# Designing a minibinder against a bacterial heavy metal-responsive transcriptional regulator

The binder covers a largely helical surface of this bacterial regulator, where tyrosine and aliphatic side chains lie among lysines, arginines and glutamates.

Target sequence: MKEKTLFIGQVARQTGINPKTIRYYEEIGLLPKPRRGDNNYRVYSEDTVIRIKFIKKAKSLGFTLKEIKEILALRDRGFKPCNHVRSLLKQRIFDVEQKISELTALRAQLKRLQSEWERVQTLEDSNGEGICPQIESVVVKLAKRPFTE

Starting binder, 81 residues: SLNLEKYGLTPEEEREFWMLPEIGIDDSLSEQQIFQRFKQELETVSPQLKRAVLDVMIAFYKPEADDPENAQLVKQFKGLQ

Modelled complex:
Amino acid sequence: MKEKTLFIGQVARQTGINPKTIRYYEEIGLLPKPRRGDNNYRVYSEDTVIRIKFIKKAKSLGFTLKEIKEILALRDRGFKPCNHVRSLLKQRIFDVEQKISELTALRAQLKRLQSEWERVQTLEDSNGEGICPQIESVVVKLAKRPFTE
Amino acid sequence: SLNLEKYGLTPEEEREFWMLPEIGIDDSLSEQQIFQRFKQELETVSPQLKRAVLDVMIAFYKPEADDPENAQLVKQFKGLQ
């Protein structure tokens, strides 16, 4: 039975991912190691292209490489990963909504500081022992790290 | 595929391991900038995690070390061991 095989350059062209990134995904275990042909060239399958296109789409939706590996591992074990993906999507949406709320509160604080800047500047700019009294006097509730990868 | 079990990583260290791959695929960084980012990030991690990351980076560049830039990167990553 003949199988369609691809070299790394063909995979790169079909997926829009440079060859360095493809090899990096192999090394970190996101893609399986390729088979070697008669002359020790890396030989890829159409399944590799499908995996890379999925990786690109999932990254654009904000999934981490670890989450993507988990999804692909389920598929490799013969499971349909859709329920896992749905769970990850729910968590991602929740995290994004949390961040929007935090940024909205921050925006309101900054606008209030801006509107009060001229008045506070005159009263608090005294002897230069601090750094910036207008900033130092603000109570900020953003103790958590930004929600980014 | 990659086998992290030989490094004895805690679950937290394994999560940290997976946070680092984005450095290696950042197309806006030169190879030397990638190396410097790894060097900086590895200063504060456990010895086991550092070894796991360095083994991956060395294994990645070593097959292409007939390119002088990749040969230099292999030397640089080995120097962090």
């Amino acid at each position: 039975m003949k199988e369609k095989t691809l070299f790394i350059g063909q995979v790169a062209r079909q997926t829009g991912i440079n060859p360095k990134t493809i090899r990096y995904y192999e090394e970190i275990g996101l893609l399986p190691k390729p088979r070697r042909g008669d002359n020790n060239y890396r030989v890829y399958s159409e399944d590799t292209v499908i995996r890379i296109k999925f990786i690109k789409k999932a990254k654009s939706l904000g999934f981490t490489l670890k989450e993507i590996k988990e999804i692909l591992a389920l598929r490799d074990r013969g499971f349909k990963p859709c329920n896992h993906v749905r769970s990850l999507l729910k968590q991602r949406i929740f995290d994004v909504e949390q961040k929007i709320s935090e940024l909205t509160a921050l925006r309101a604080q900054l606008k209030r500081l801006q509107s009060e800047w001229e008045r506070v500047q005159t009263l608090e700019d005294s002897n230069g022992e601090g750094i910036c009294p207008q900033i130092e006097s603000v109570v900020v509730k953003l103790a958590k790290r930004p929600f980014t990868e | 595929s990659l086998n992290l079990e030989k490094y004895g990583l805690t679950p937290e260290e394994e999560r940290e391991f997976w946070m680092l791959p984005e450095i290696g695929i950042d197309d806006s960084l030169s190879e030397q900038q990638i190396f410097q980012r790894f060097k900086q990030e590895l200063e504060t991690v456990s010895p086991q995690l550092k070894r796991a990351v360095l083994d991956v980076m060395i294994a990645f560049y070593k097959p292409e070390a007939d390119d002088p830039e990749n040969a230099q990167l292999v030397k640089q990553f080995k120097g962090l061991q």

All structures and binding outcomes here are computed predictions, with no assay behind them. Replacements are always in the binder, and each mutant is built on and compared with the baseline, the best design so far.

1. According to the structural model, Glu22→Arg + Tyr61→Thr decreases binding. Binder Glu22, in helix 1, forms a salt bridge with target Lys59 and rests against target Leu65, while Tyr61, in helix 3, only grazes target Lys20. The mutant cannot be placed reliably. Facing a lysine with arginine plausibly turns attraction into repulsion, though either replacement could contribute.

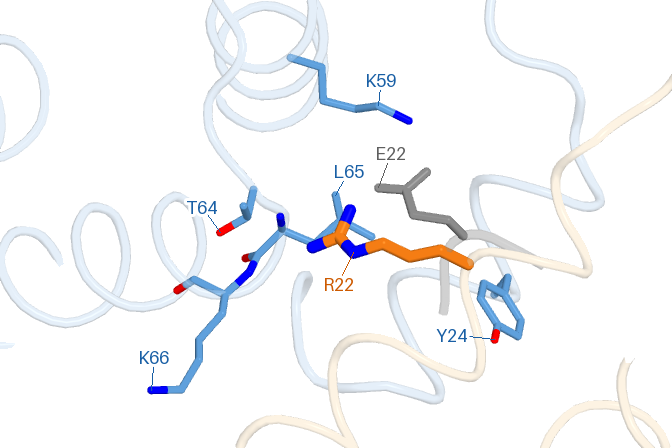
Glu22→Arg overlaid on the earlier pose near target Lys59 and Leu65, with the old side chain gray, the new one orange and target residues blue. Each close-up shows one of several predicted models, with close polar atoms joined by dashes; the text counts only contacts that most of the models share.

2. With Leu2→Asn + Glu22→Trp installed, the design is predicted to be an inferior binder. Loop residue Leu2 ordinarily lies against target Ile28, a greasy contact poorly suited to asparagine, and tryptophan cannot pair with the charge of target Lys59. No dependable pose emerges to distinguish these explanations.

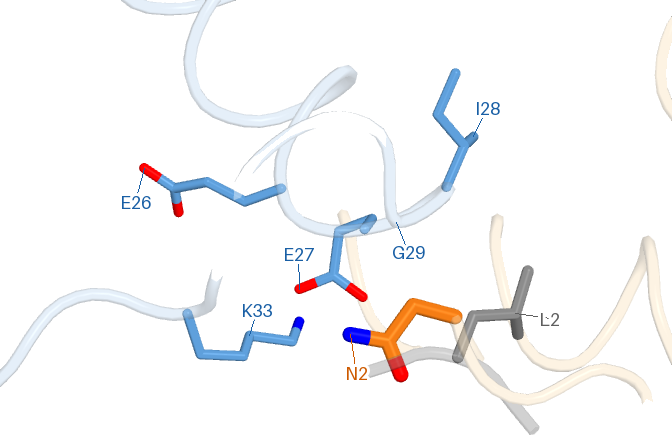
Leu2→Asn near target Glu27 and Ile28.

3. If Trp18→Phe + Val56→Gln is made, the binder is expected to bind worse. Trp18, in helix 1, lies against target Ile28, Lys66 and Lys69; Val56, in helix 3, skims target Glu27 and Ile28. The mutant's placement is uncertain, but a smaller ring and a polar amide could each reduce nonpolar burial.

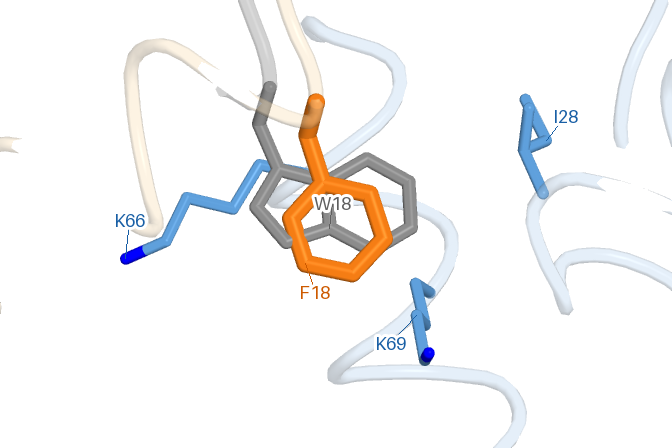
Trp18→Phe overlaid on the earlier pose, with target Ile28, Lys66 and Lys69.

4. For Val56→His, predicted binding is lower. Although valine scarcely reaches target Glu27 and Ile28, this replacement alone leaves the complex without a trustworthy pose. A rigid, polar ring may fit badly here.

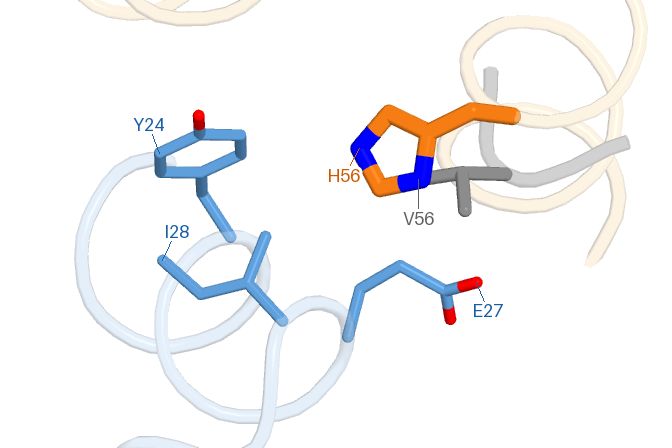
Val56→His beside target Tyr24, Glu27 and Ile28.

5. Relative to the baseline, Trp18→Val + Glu64→Leu seems to disfavor complex formation in the model. Valine is probably too short to span target Ile28, Lys66 and Lys69, and leucine cannot keep the salt bridges from loop residue Glu64 to target Arg23 and Arg42. The pose is again unresolved, as is each replacement's share.

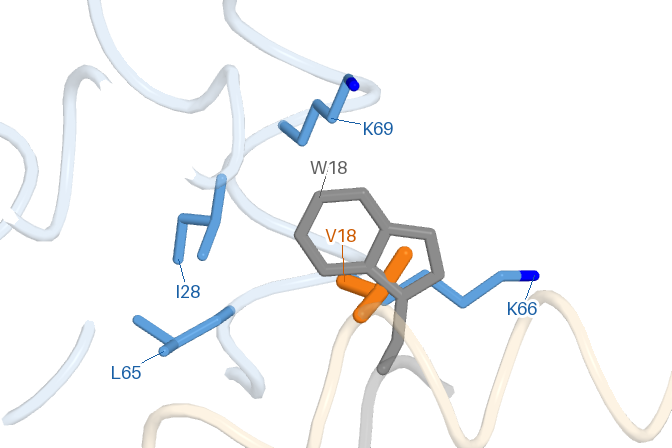
Trp18→Val overlaid on the earlier pose, with target Ile28, Lys66 and Lys69.

6. The structural model indicates that Trp18→Tyr + Pro63→Glu increases binding. Tyr18 gives up target Ile28 but stays against target Lys66 and Lys69, hydrogen bonding to the latter. Pro63, in helix 3, has no lasting contact, whereas Glu63 forms salt bridges with target Lys33, Arg36 and Arg42. These may outweigh its closeness to the target's acidic Glu26 and Glu27. Both replacements enter the baseline.

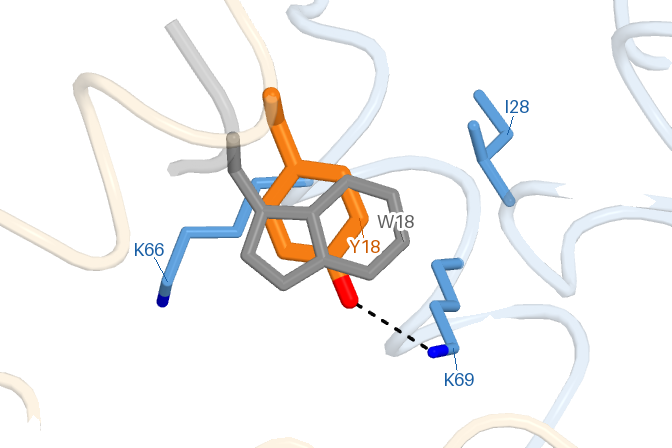
Trp18→Tyr among target Ile28, Lys66 and Lys69.

7. With Val56→Leu + Glu64→Asp installed, the design is predicted to be a superior binder. Valine at this stage contacts target Glu27, and the longer leucine also reaches target Ile28. Asp64 packs less against target Arg23 but keeps the salt bridges to Arg23 and Arg42. Binder Tyr18 gains target Ile28, while some packing elsewhere lapses. Better nonpolar coverage may explain the gain, and the pair is carried forward.

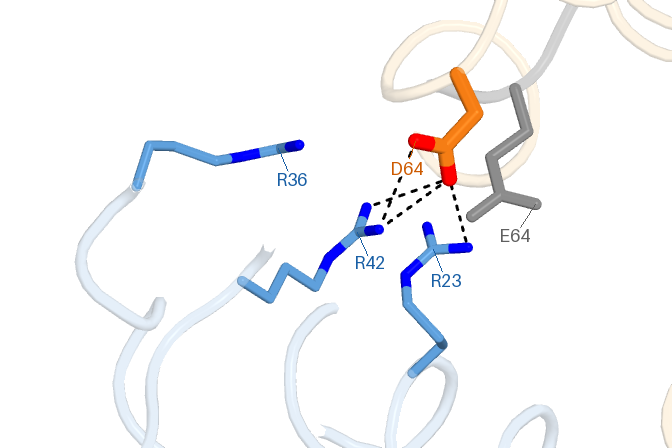
Glu64→Asp near target Arg23, Arg36 and Arg42.

8. If Phe60→Gln + Glu63→Trp is made, the binder is expected to bind far worse. Phe60, in helix 3, nestles against target Lys20, Arg23 and Tyr24, and binder Glu63 pairs with target Lys33 and Arg36. No credible pose remains. Removing an aromatic face and a complementary charge together probably undermines this side of the interface.

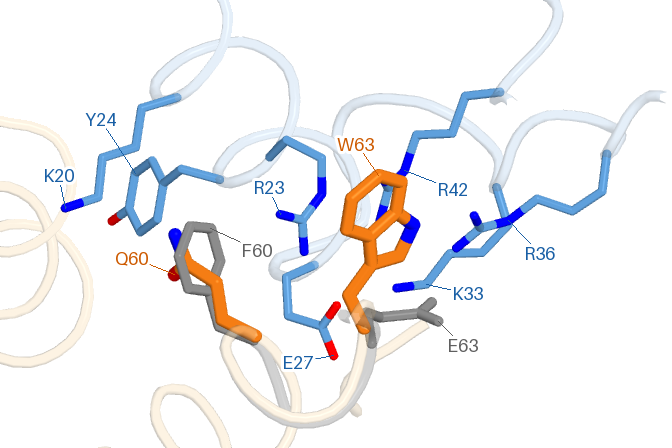
Phe60→Gln + Glu63→Trp overlaid on the earlier pose, with target Lys20, Arg23, Tyr24, Lys33 and Arg36.

9. For Ala65→Glu, predicted binding is about steady. Neither side chain at this loop position makes lasting contact with the target, so the added charge appears to have no partner. Contacts shift elsewhere without net benefit, and the baseline keeps alanine.

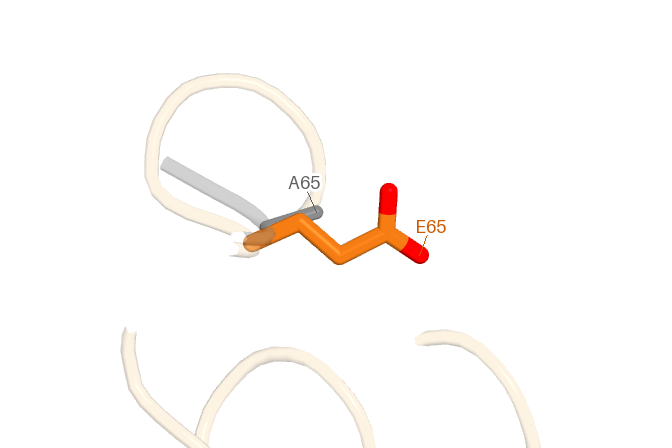
Ala65→Glu, with no target residue close enough to draw.

10. Relative to the baseline, Pro21→Met seems to favor complex formation in the model. Proline, in helix 1, rests on target Tyr24; methionine makes a backbone hydrogen bond with that residue and extends to target Ile28. Nearby, binder Glu22 engages target Leu65 and binder Ile25 reaches target Lys59, although Tyr18 loses some contacts. A flexible nonpolar side chain may help the helix settle. Met21 joins the baseline.

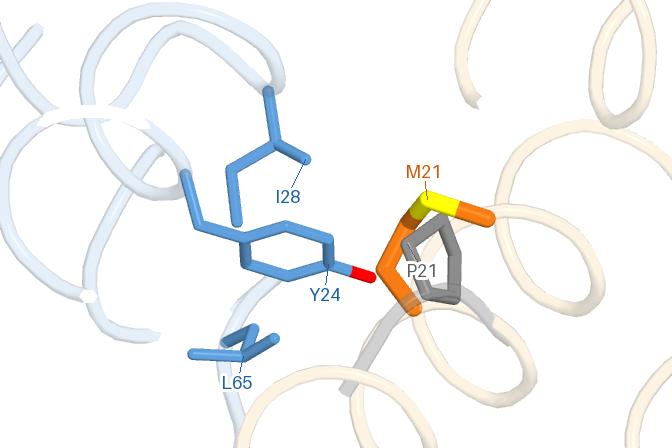
Pro21→Met, with the old binder overlaid on the new pose, near target Tyr24, Ile28 and Leu65.

11. According to the structural model, Phe60→Met decreases binding. Methionine preserves the backbone hydrogen bond to target Arg23 and the packing on target Tyr24 and Glu27, but no longer lies against target Lys20 and Arg23. Those long side chains have greasy stems, which a broad ring probably covers better.

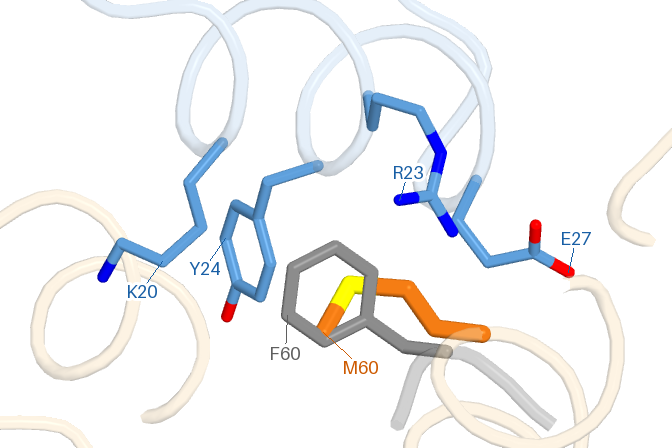
Phe60→Met among target Lys20, Arg23, Tyr24 and Glu27.

12. With Leu56→Val + Glu63→Ala installed, the design is predicted to be a roughly equivalent binder. Valine draws back from target Glu27 and Ile28. Alanine surrenders the salt bridges to target Arg36 and Arg42, but also removes a negative charge near target Glu27. These effects may offset one another, and the baseline is unchanged.

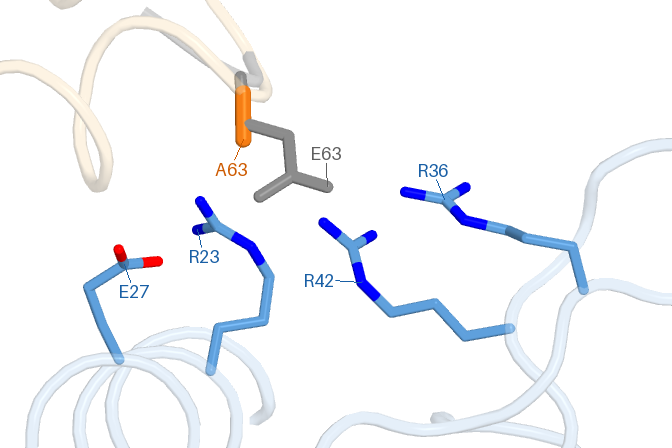
Glu63→Ala near target Arg23, Glu27, Arg36 and Arg42.

13. If Met21→Tyr + Glu22→Gln is made, the binder is expected to bind far worse. Tyr21 lies against target Tyr24 and Leu65, abandoning methionine's hydrogen bond and its contact with target Ile28. Gln22 holds neither target Lys59 nor Leu65, and binder Ile25 loses both as well. Added bulk and lost charge may together unseat helix 1.

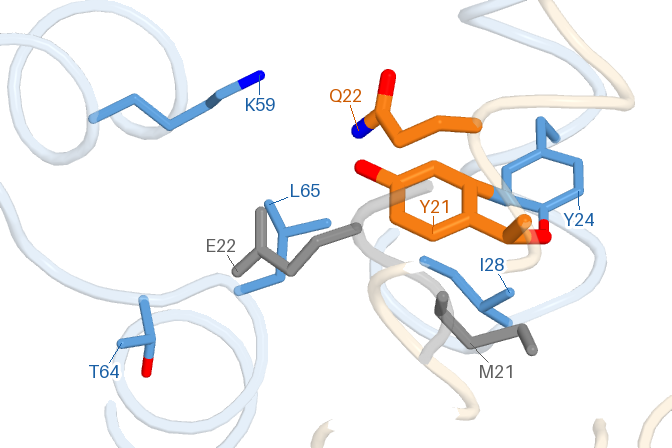
Met21→Tyr + Glu22→Gln near target Tyr24, Ile28, Lys59 and Leu65.

14. For Tyr18→Trp, predicted binding is higher. Tyrosine now covers only target Lys66 and Lys69, while the larger indole adds target Ile28, Leu30 and Leu65. Tryptophan returns to the baseline. This hints that mutant 6 owed its gain to Glu63, although the surrounding residues have since changed.

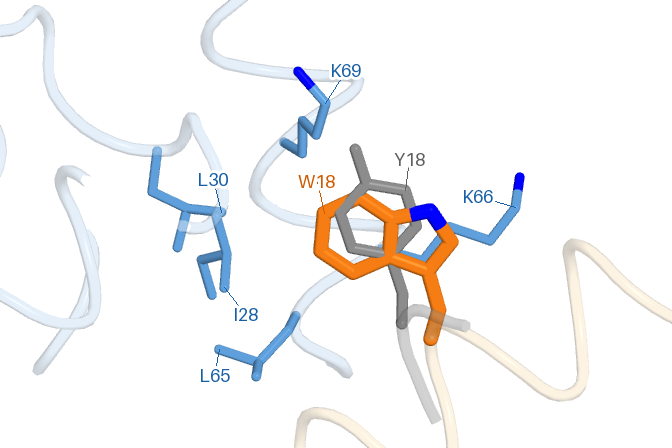
Tyr18→Trp among target Ile28, Leu30, Leu65, Lys66 and Lys69.

15. Relative to the baseline, Glu22→Gln + Ala59→Leu seems to strongly disfavor complex formation in the model. Gln22 retains the packing and backbone hydrogen bond with target Leu65 but loses the salt bridge to target Lys59. Binder Leu59, in helix 3, presses on target Glu27, which alanine hardly reaches. The lost charge is a likely cause, though the leucine may also hurt.

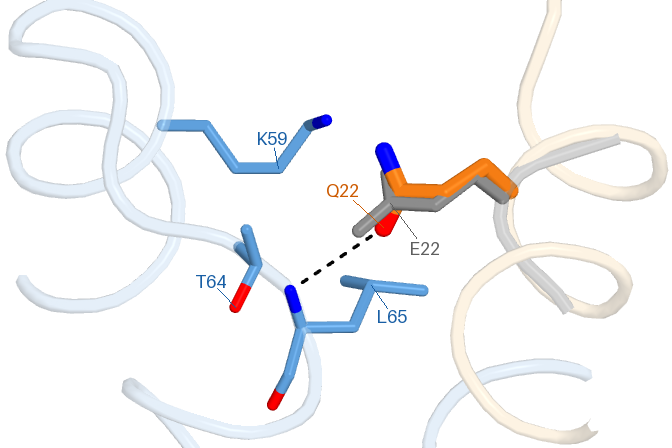
Glu22→Gln beside target Lys59, Thr64 and Leu65.

16. The structural model indicates that Glu22→Met + Phe38→Tyr decreases binding. Met22 still touches target Leu65 but forfeits the hydrogen bond to its backbone and the salt bridge to target Lys59. Tyr38, in helix 2, hydrogen bonds to target Tyr24, which phenylalanine only brushes. That bond apparently cannot compensate.

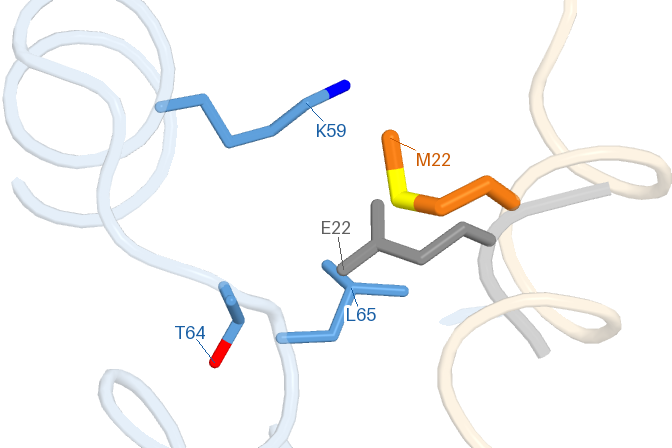
Glu22→Met beside target Lys59, Thr64 and Leu65.

17. With Asp64→Leu installed, the design is predicted to be about as good a binder. Leucine trades the salt bridges to target Arg23 and Arg42 for packing against target Lys20 and Arg23, and binder Glu63 no longer sits close to target Glu27. Asp64 stays, but its charge looks dispensable, which points toward Trp18→Val as the problem in mutant 5.

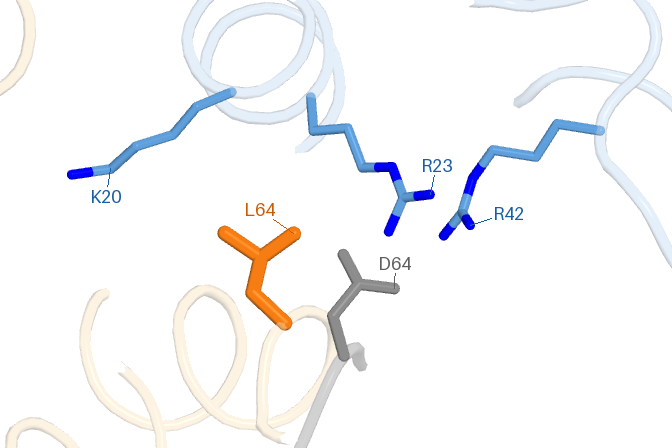
Asp64→Leu near target Lys20, Arg23 and Arg42.

18. If Ile25→Asn + Asp64→Tyr is made, the binder is expected to bind far worse. Ile25, in helix 1, fits against target Tyr24, Lys59 and Leu65; asparagine instead meets target Asn18 and hydrogen bonds to target Thr21. Tyr64 lies along target Arg23 and Arg42, hydrogen bonding to the latter. The whole binder shifts, and its Trp18 leaves target Ile28 and Lys66. Since position 64 tolerates leucine, losing the isoleucine is the likelier cause, though tyrosine's bulk may matter.

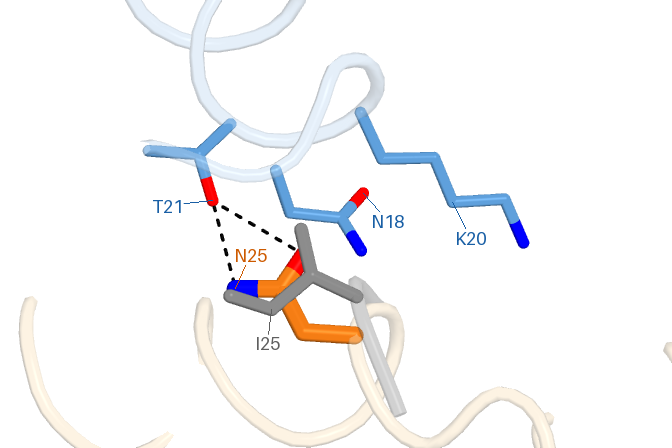
Ile25→Asn, with the old binder overlaid on the new pose, near target Asn18, Lys20 and Thr21.

19. For Gly24→Leu + Leu56→His, predicted binding is much lower. Binder Gly24, in helix 1, just grazes target Tyr24, and leucine finds no stable contact. His56 keeps target Glu27 but loses Ile28. The pose moves, disturbing contacts made by binder Trp18, Met21 and Phe60. Histidine's poor showing echoes mutant 4, though leucine could also crowd the interface.

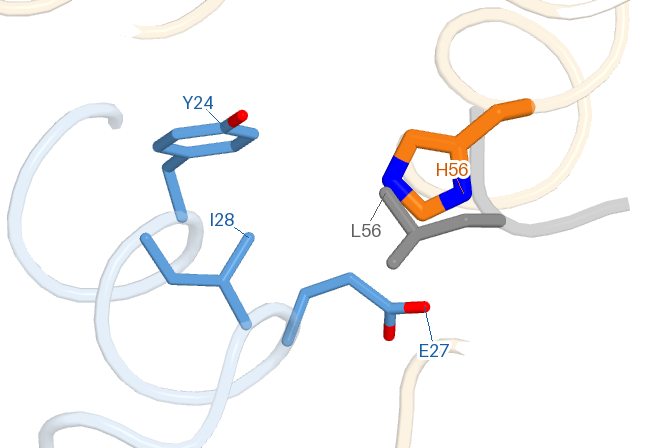
Leu56→His beside target Tyr24, Glu27 and Ile28.

The best design overall is mutant 14, which differs from the start by Pro21→Met + Val56→Leu + Pro63→Glu + Glu64→Asp. It is predicted to bind far better, with a confidently modelled interface.

Final binder: SLNLEKYGLTPEEEREFWMLMEIGIDDSLSEQQIFQRFKQELETVSPQLKRAVLDLMIAFYKEDADDPENAQLVKQFKGLQ

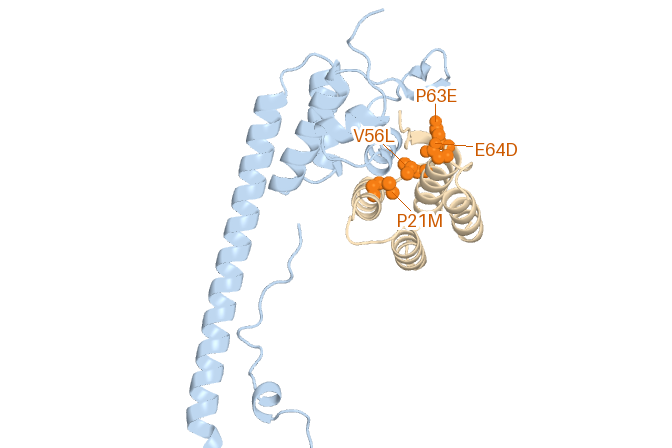
The final complex, with the target pale blue, the binder pale orange and side chains that differ from the start as orange spheres.

The predictions favor a binder that covers target Tyr24, Ile28 and Leu65, along with the stems of neighboring lysines and arginines, with nonpolar side chains. The clearest preferences are tryptophan at binder position 18, methionine at 21 and phenylalanine at 60, each supported by a single replacement. Leu2, Ile25 and a leucine or valine at 56 complete this surface.

Among the charges, the predictions favor glutamate at 22, facing target Lys59: every mutant lacking it fares worse, though each carries another replacement. Acids at 63 and 64 complement target Arg23, Arg36 and Arg42 but appear negotiable, and a charge at 65 adds nothing. The changes to avoid are neutralizing or reversing Glu22, shrinking the rings at 18 or 60, placing histidine at 56 and, less certainly, making position 25 polar.